Biochemist: The target is an SH3 domain-containing protein: MHYIFPDGTFVIATKSYQRFYDDPIVLKAGEAALPIGGKETDIEGWLWCRGDDGREGWVPESWLRQDGSRRIAIRDYNAIELSVASGDRLALIFSEGGYLFCRSREGETGWLPDGIMRLDAGN

The starting nanobody is: QVQLVESGGGLVQAEGSLRLSCLVSGDIKGAFEMGWYRQAPGKQREFVARIDRVEIEEYADSVRGRFTISKDNSKKTLYLQMGSLQPEDTAVYYCRLAGPYTYWGQGTQVTVSS

The two are predicted to dock like this:
Amino acid sequence: MHYIFPDGTFVIATKSYQRFYDDPIVLKAGEAALPIGGKETDIEGWLWCRGDDGREGWVPESWLRQDGSRRIAIRDYNAIELSVASGDRLALIFSEGGYLFCRSREGETGWLPDGIMRLDAGN
Amino acid sequence: QVQLVESGGGLVQAEGSLRLSCLVSGDIKGAFEMGWYRQAPGKQREFVARIDRVEIEEYADSVRGRFTISKDNSKKTLYLQMGSLQPEDTAVYYCRLAGPYTYWGQGTQVTVSS
Repeated sequence: MHYIFPDGTFVIATKSYQRFYDDPIVLKAGEAALPIGGKETDIEGWLWCRGDDGREGWVPESWLRQDGSRRIAIRDYNAIELSVASGDRLALIFSEGGYLFCRSREGETGWLPDGIMRLDAGN
Repeated sequence: QVQLVESGGGLVQAEGSLRLSCLVSGDIKGAFEMGWYRQAPGKQREFVARIDRVEIEEYADSVRGRFTISKDNSKKTLYLQMGSLQPEDTAVYYCRLAGPYTYWGQGTQVTVSS
């Protein structure tokens, strides 16, 4: 489920998290994403896709419009994750399907699992 | 290509300890789970432990409390700390990555003598 948060919403990492890969799928609105994951994919609401440039990644199913046998991105999407240390504080931009899209204090944006983040309700 | 290389196996006396390592190389696209499985002679491969992206751990009942799974993503290494080893733990231990693609290592032998 997709939620957008007001400016000034922050989260704090409750654990360290290191991303596994640096070059996942990136889509512009209107680009095709080819679902290539198997039926045994455990991530509900996300599809493993390949873009036209061969990069692969998890894409929220709700960000894709069906067009016959194709899936078309309805907005710009970057699958990149952030790496964080426990205690890191990040701006929260929106959430989708159990993941948060955040901005680090260094200005980088990317995804983090919501299960290792807590809302910084005081600020 | 993705490779998983296990190490740290060997011969150990009952009640002893071993630490297994699994070094991951290559592009592990979309992997969401890493784990250890084992296979004793004449038996089916069985689950031992797994750890997901948020470091939630699961263990087979037979090893819970004795084994600890962990990972170091910066070193691309999965670990299995094995304590209180018993002869029944004798097996080839395999590292597994699960995701849109499944990868297995070639295994490392653990032998526990009484």

Structural biologist: All the structures and binding effects we discuss are computed predictions, not laboratory measurements.

Biochemist: Numbering sequentially along each chain, round one puts D27Y+Y101F into the nanobody's CDR1 and CDR3. What happens?

Structural biologist: It is predicted to bind worse than the start, which remains our reference. D27 only grazes target Y21, but Y101 hydrogen-bonds to target E56. Phenylalanine lacks the hydroxyl for that bond, a plausible cost, though the variant has no reliable pose to confirm it.

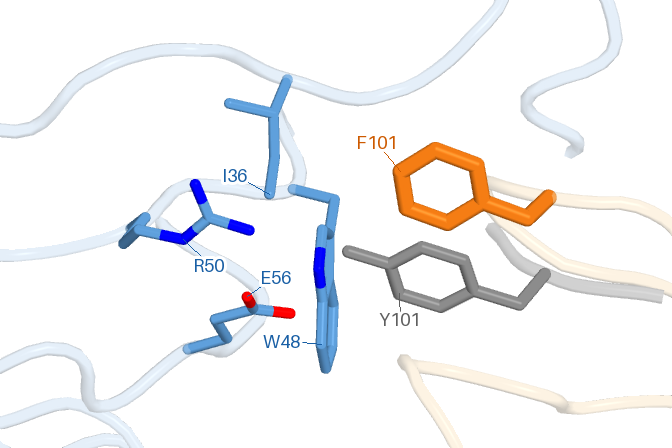
Y101F near target I36, W48, R50 and E56, with the old side chain gray, the new one orange and target residues blue. Throughout, dashed lines are the polar contacts of just the one model drawn; only those that persist from model to model count as bonds in the text.

Biochemist: What about D27F+R53K, which reaches into CDR2?

Structural biologist: Computed binding goes down. R53 forms a salt bridge with target E81, and both hydrogen-bonds to and rests against target Y99. Lysine keeps the charge, while F27 replaces a peripheral acid with a hydrophobic ring. Their new contacts are uncertain, so neither can be singled out.

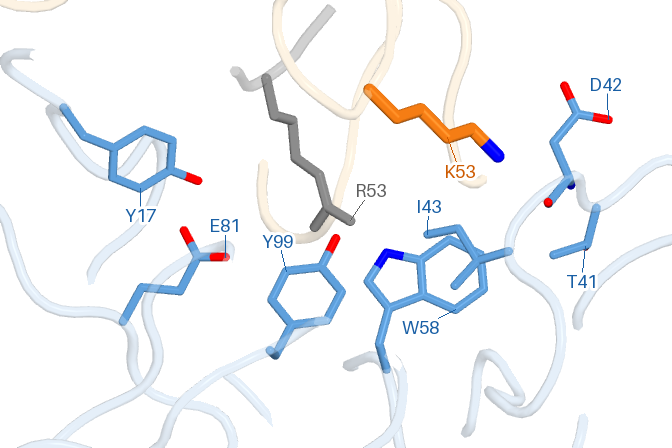
R53K overlaid on the reference pose, near target Y17, E81 and Y99.

Biochemist: And A31Y+R53Q, in the same loops?

Structural biologist: That is a poorer predicted binder. Neutral glutamine cannot keep the salt bridge to target E81, and tyrosine adds bulk where A31 just brushes target F20. Either could matter, but the variant cannot be placed with confidence.

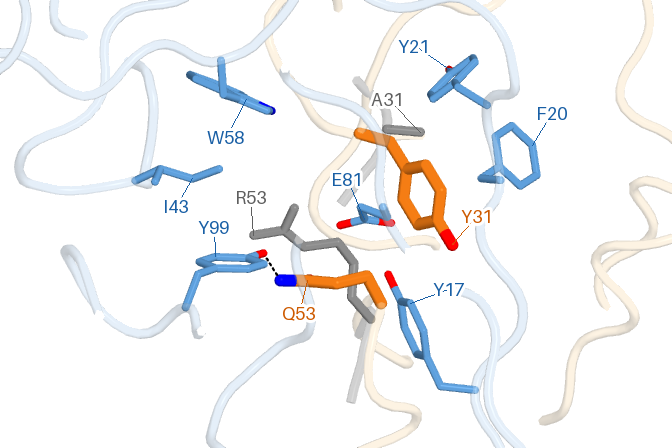
R53Q and A31Y with target F20, Y21, E81 and Y99.

Biochemist: Round four changes neighbours in CDR1, K29R+G30Y.

Structural biologist: It is predicted to bind worse. K29 lies against target W48 and pairs with target E56, while the G30 backbone hydrogen-bonds to target W58. No dependable pose emerges, but a ring may not fit where glycine approaches so closely.

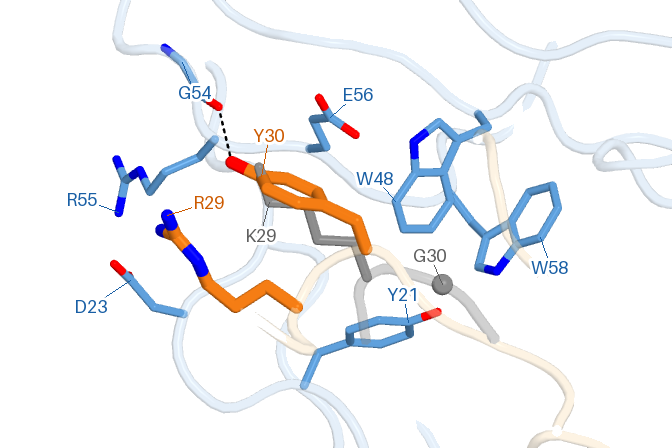
K29R and G30Y beside target W48, E56 and W58.

Biochemist: How does D27K+K29I fare?

Structural biologist: Computed binding falls, so the start is still the reference. Isoleucine gives up the salt bridge to target E56, and the charge at binder position 27 reverses near target Y21. Where the new side chains settle is unclear.

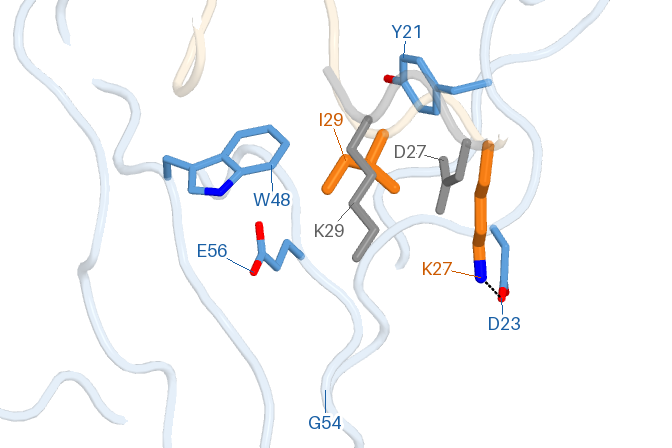
K29I and D27K near target Y21, D23, W48 and E56.

Biochemist: Next is R53K+Y101W.

Structural biologist: This is a better predicted binder and becomes the reference. K53 keeps the salt bridge to target E81 and the hydrogen bond to Y99, adds one to target Y17, and now packs against Y17 and F20. W101 trades the bond to target E56 for contact with hydrophobic I36.

Elsewhere, binder F32 reaches target I43, binder P100 gains a backbone hydrogen bond with target G38, and binder I28 leaves target F20. R53K also appeared in round two's loss, so its companion mutation evidently matters.

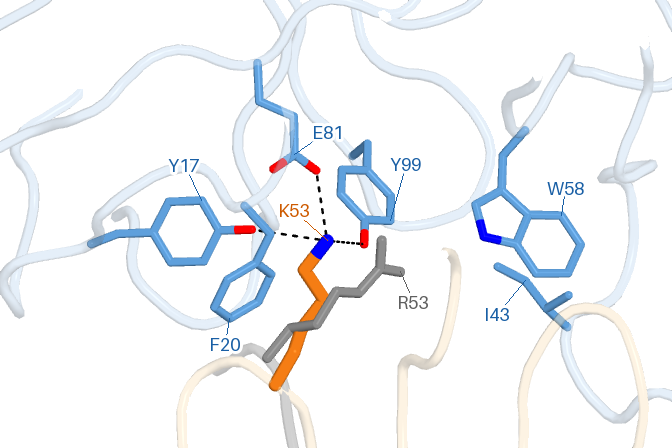
R53K among target Y17, F20, E81 and Y99.

Biochemist: From there, what does I56V+P100L do in CDR2 and CDR3?

Structural biologist: Computed binding drops steeply. I56 touches target G115, and P100 sits against target W48 and W58 while bonding to G38. Valine shortens the first side chain, and leucine removes the ring that probably holds CDR3 in shape. Without a trustworthy pose, that remains inference.

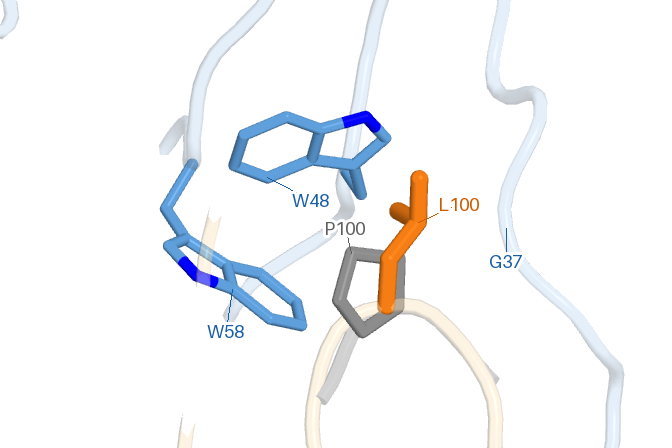
P100L superimposed on the reference pose, with target G37, W48 and W58.

Biochemist: And K53R+G99F?

Structural biologist: It is predicted to bind far worse, with no clear placement. Restoring arginine may undo lysine's fit against target Y17. In CDR3, G99 only skims target T41 and W58, and phenylalanine could crowd them or distort the loop.

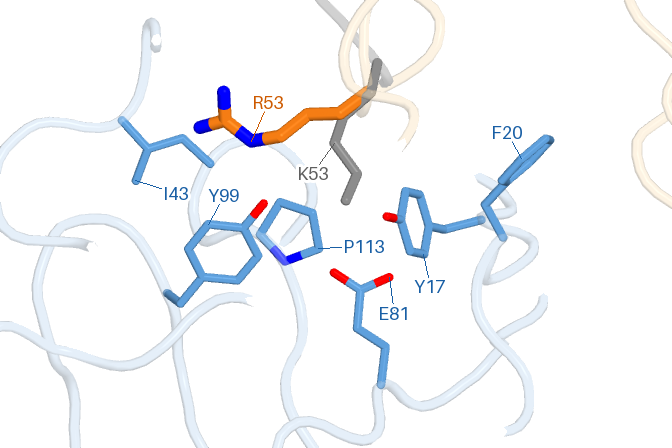
K53R with target Y17, F20, E81 and Y99.

Biochemist: Round nine puts tyrosines into CDR1 and CDR2, K29Y+E55Y.

Structural biologist: The result is a much poorer predicted binder. In this reference, K29 leans on target Y21 and W48, and E55 hardly reaches target K15. Both flexible, charged side chains become bulky rings. Their contacts are unresolved, so the cause stays open.

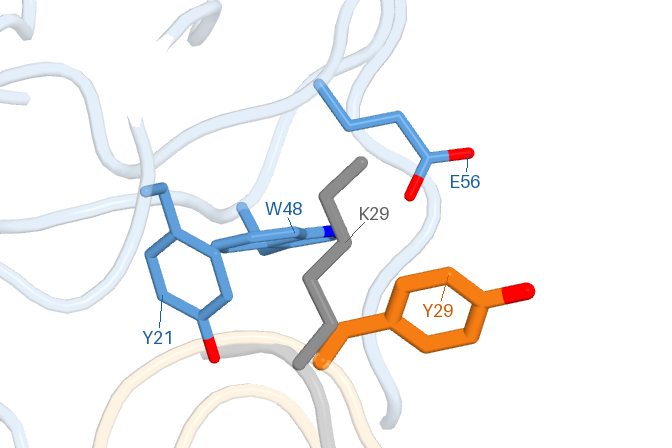
K29Y laid over the reference pose, beside target Y21, W48 and E56.

Biochemist: What comes of K29R+V54I?

Structural biologist: Computed binding goes up, and both mutations carry forward. R29 stays against target W48 and restores the salt bridge to E56. In CDR2, I54 keeps valine's backbone bond to target K15 and its packing with Y17, P113 and I116, and the larger side chain also reaches target G115. Since R29 is tolerated here, G30Y looks the likelier problem in round four.

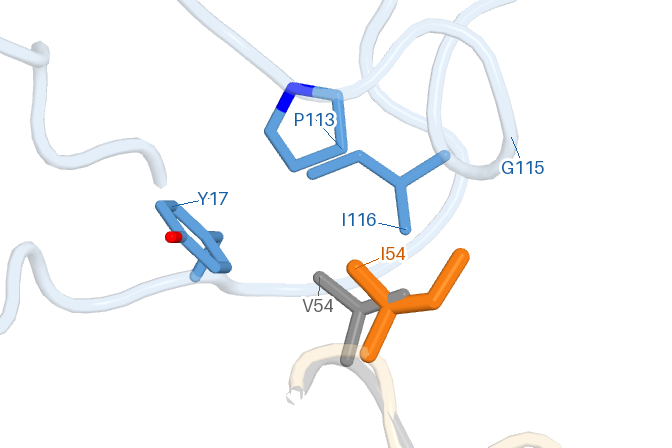
V54I against target Y17, P113, G115 and I116.

Biochemist: Then I54V+P100F?

Structural biologist: That variant is predicted to bind much worse and finds no convincing pose. Valine served in earlier references, so I suspect the loss of proline more. An aromatic ring might seem suited to target W48 and W58, but it cannot constrain the backbone as proline does.

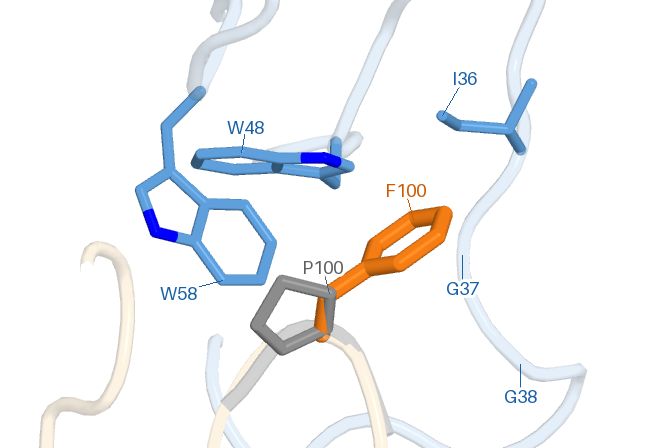
P100F overlaid on the reference pose, near target G38, W48 and W58.

Biochemist: How about E33T+T102I, in CDR1 and CDR3?

Structural biologist: It is predicted to bind better, making it the new reference. E33 held a negative charge close to target D42, and threonine replaces that likely repulsion with a hydrogen bond. T102 scarcely met target E40, whereas isoleucine packs against it. Binder A98 also settles against target D42. Either mutation, or both, may supply the gain.

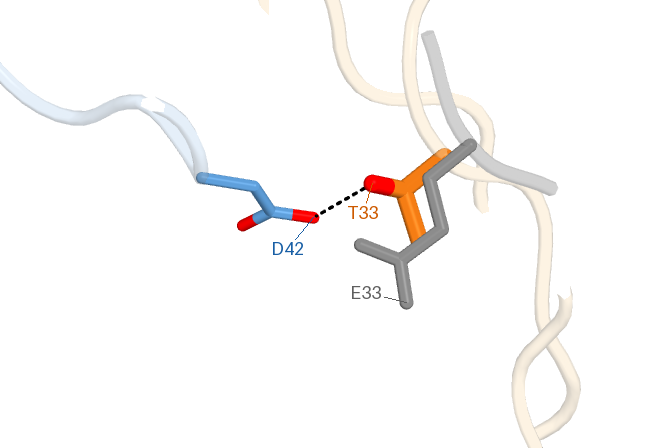
E33T beside target D42.

Biochemist: Round thirteen is G30K+P100L.

Structural biologist: Computed binding goes down sharply. G30 and P100 both meet target W58, and both make backbone hydrogen bonds to the target. The new arrangement is uncertain, but replacing glycine and proline could reshape both loops around that tryptophan.

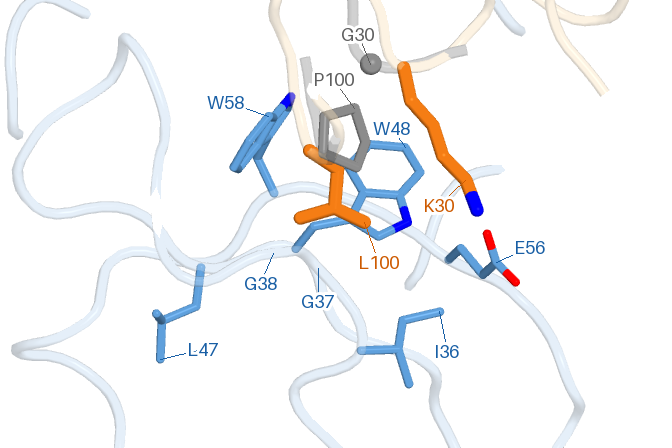
P100L and G30K placed on the reference pose, with target G38, W48 and W58.

Biochemist: What does I28T+F32L do within CDR1?

Structural biologist: It gives a better predicted binder, and the reference takes both mutations. Neither isoleucine nor threonine at 28 makes a lasting target contact. F32 was by now touching target I43 and Y99, while L32 nestles against target D42, I43 and W58. The smaller, branched side chain may fit more snugly, though an indirect effect of T28 is possible.

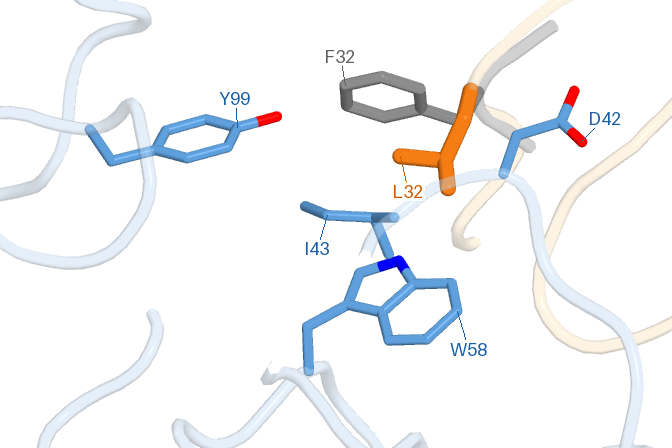
F32L among target D42, I43, W58 and Y99.

Biochemist: And G30F+I102N?

Structural biologist: It is a far poorer predicted binder, with no reliable pose. Phenylalanine may push the binder backbone at 30 out of its bond with target W58, while polar asparagine may lose isoleucine's packing against target E40.

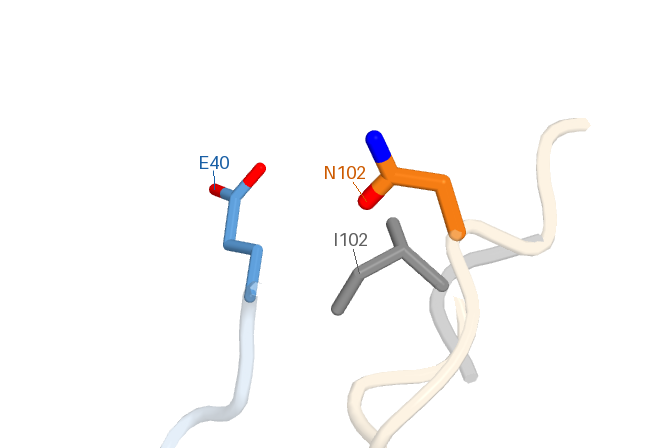
I102N superimposed on the reference pose, beside target E40.

Biochemist: What happens with W101L+I102R in CDR3?

Structural biologist: Computed binding falls a long way. W101 covers target I36 and G37, and leucine offers less surface for that. Arginine could in principle pair with target E40, where I102 rests, but no credible pose shows it doing so.

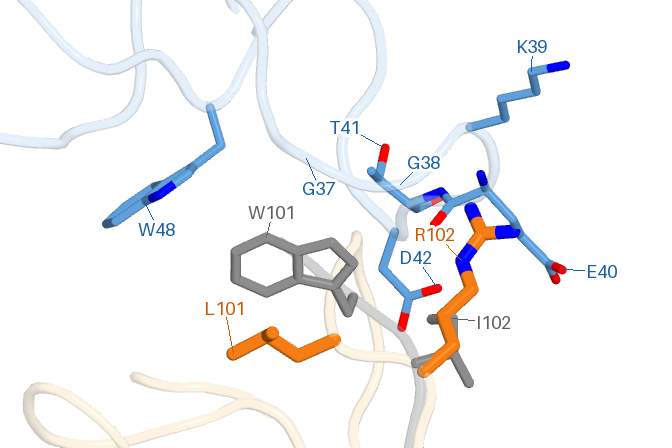
W101L and I102R laid over the reference pose, near target G37, G38 and E40.

Biochemist: Which design comes out best overall?

Structural biologist: The reference from round fourteen, predicted to bind far better than the start, with a confidently modelled interface. It carries I28T+K29R+F32L+E33T+R53K+V54I+Y101W+T102I: QVQLVESGGGLVQAEGSLRLSCLVSGDTRGALTMGWYRQAPGKQREFVARIDKIEIEEYADSVRGRFTISKDNSKKTLYLQMGSLQPEDTAVYYCRLAGPWIYWGQGTQVTVSS

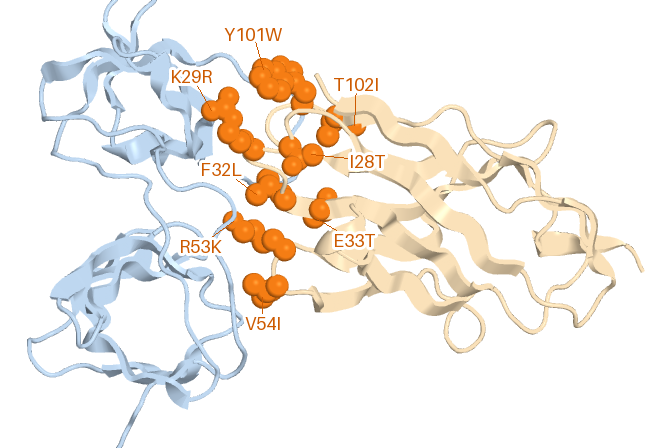
The final complex, with the target pale blue, the binder pale orange and side chains that differ from the start as orange spheres.

Biochemist: So what does this target want from a binder?

Structural biologist: The predictions favor complementary partners for its acids. Binder R29 pairs with target E56, binder K53 with target E81 amid tyrosines, and the unchanged binder R96 with target D42, which also takes a hydrogen bond from the small, neutral T33 of the binder.

They also favor well-fitted hydrophobic side chains: leucine at 32 against target I43 and W58, isoleucine at 54 against target P113 and I116, tryptophan at 101 over target I36 and G37, and isoleucine at 102 alongside target E40.

They argue for keeping binder G30 and P100, whose backbones bond to the target around its tryptophans, since every variant replacing either lost computed binding. Other things to avoid appear to be an acid facing target D42, loss of positive charge at binder 29 or 53, and new aromatic rings in CDR1. Because the mutations all came in pairs, each single-position preference is an inference.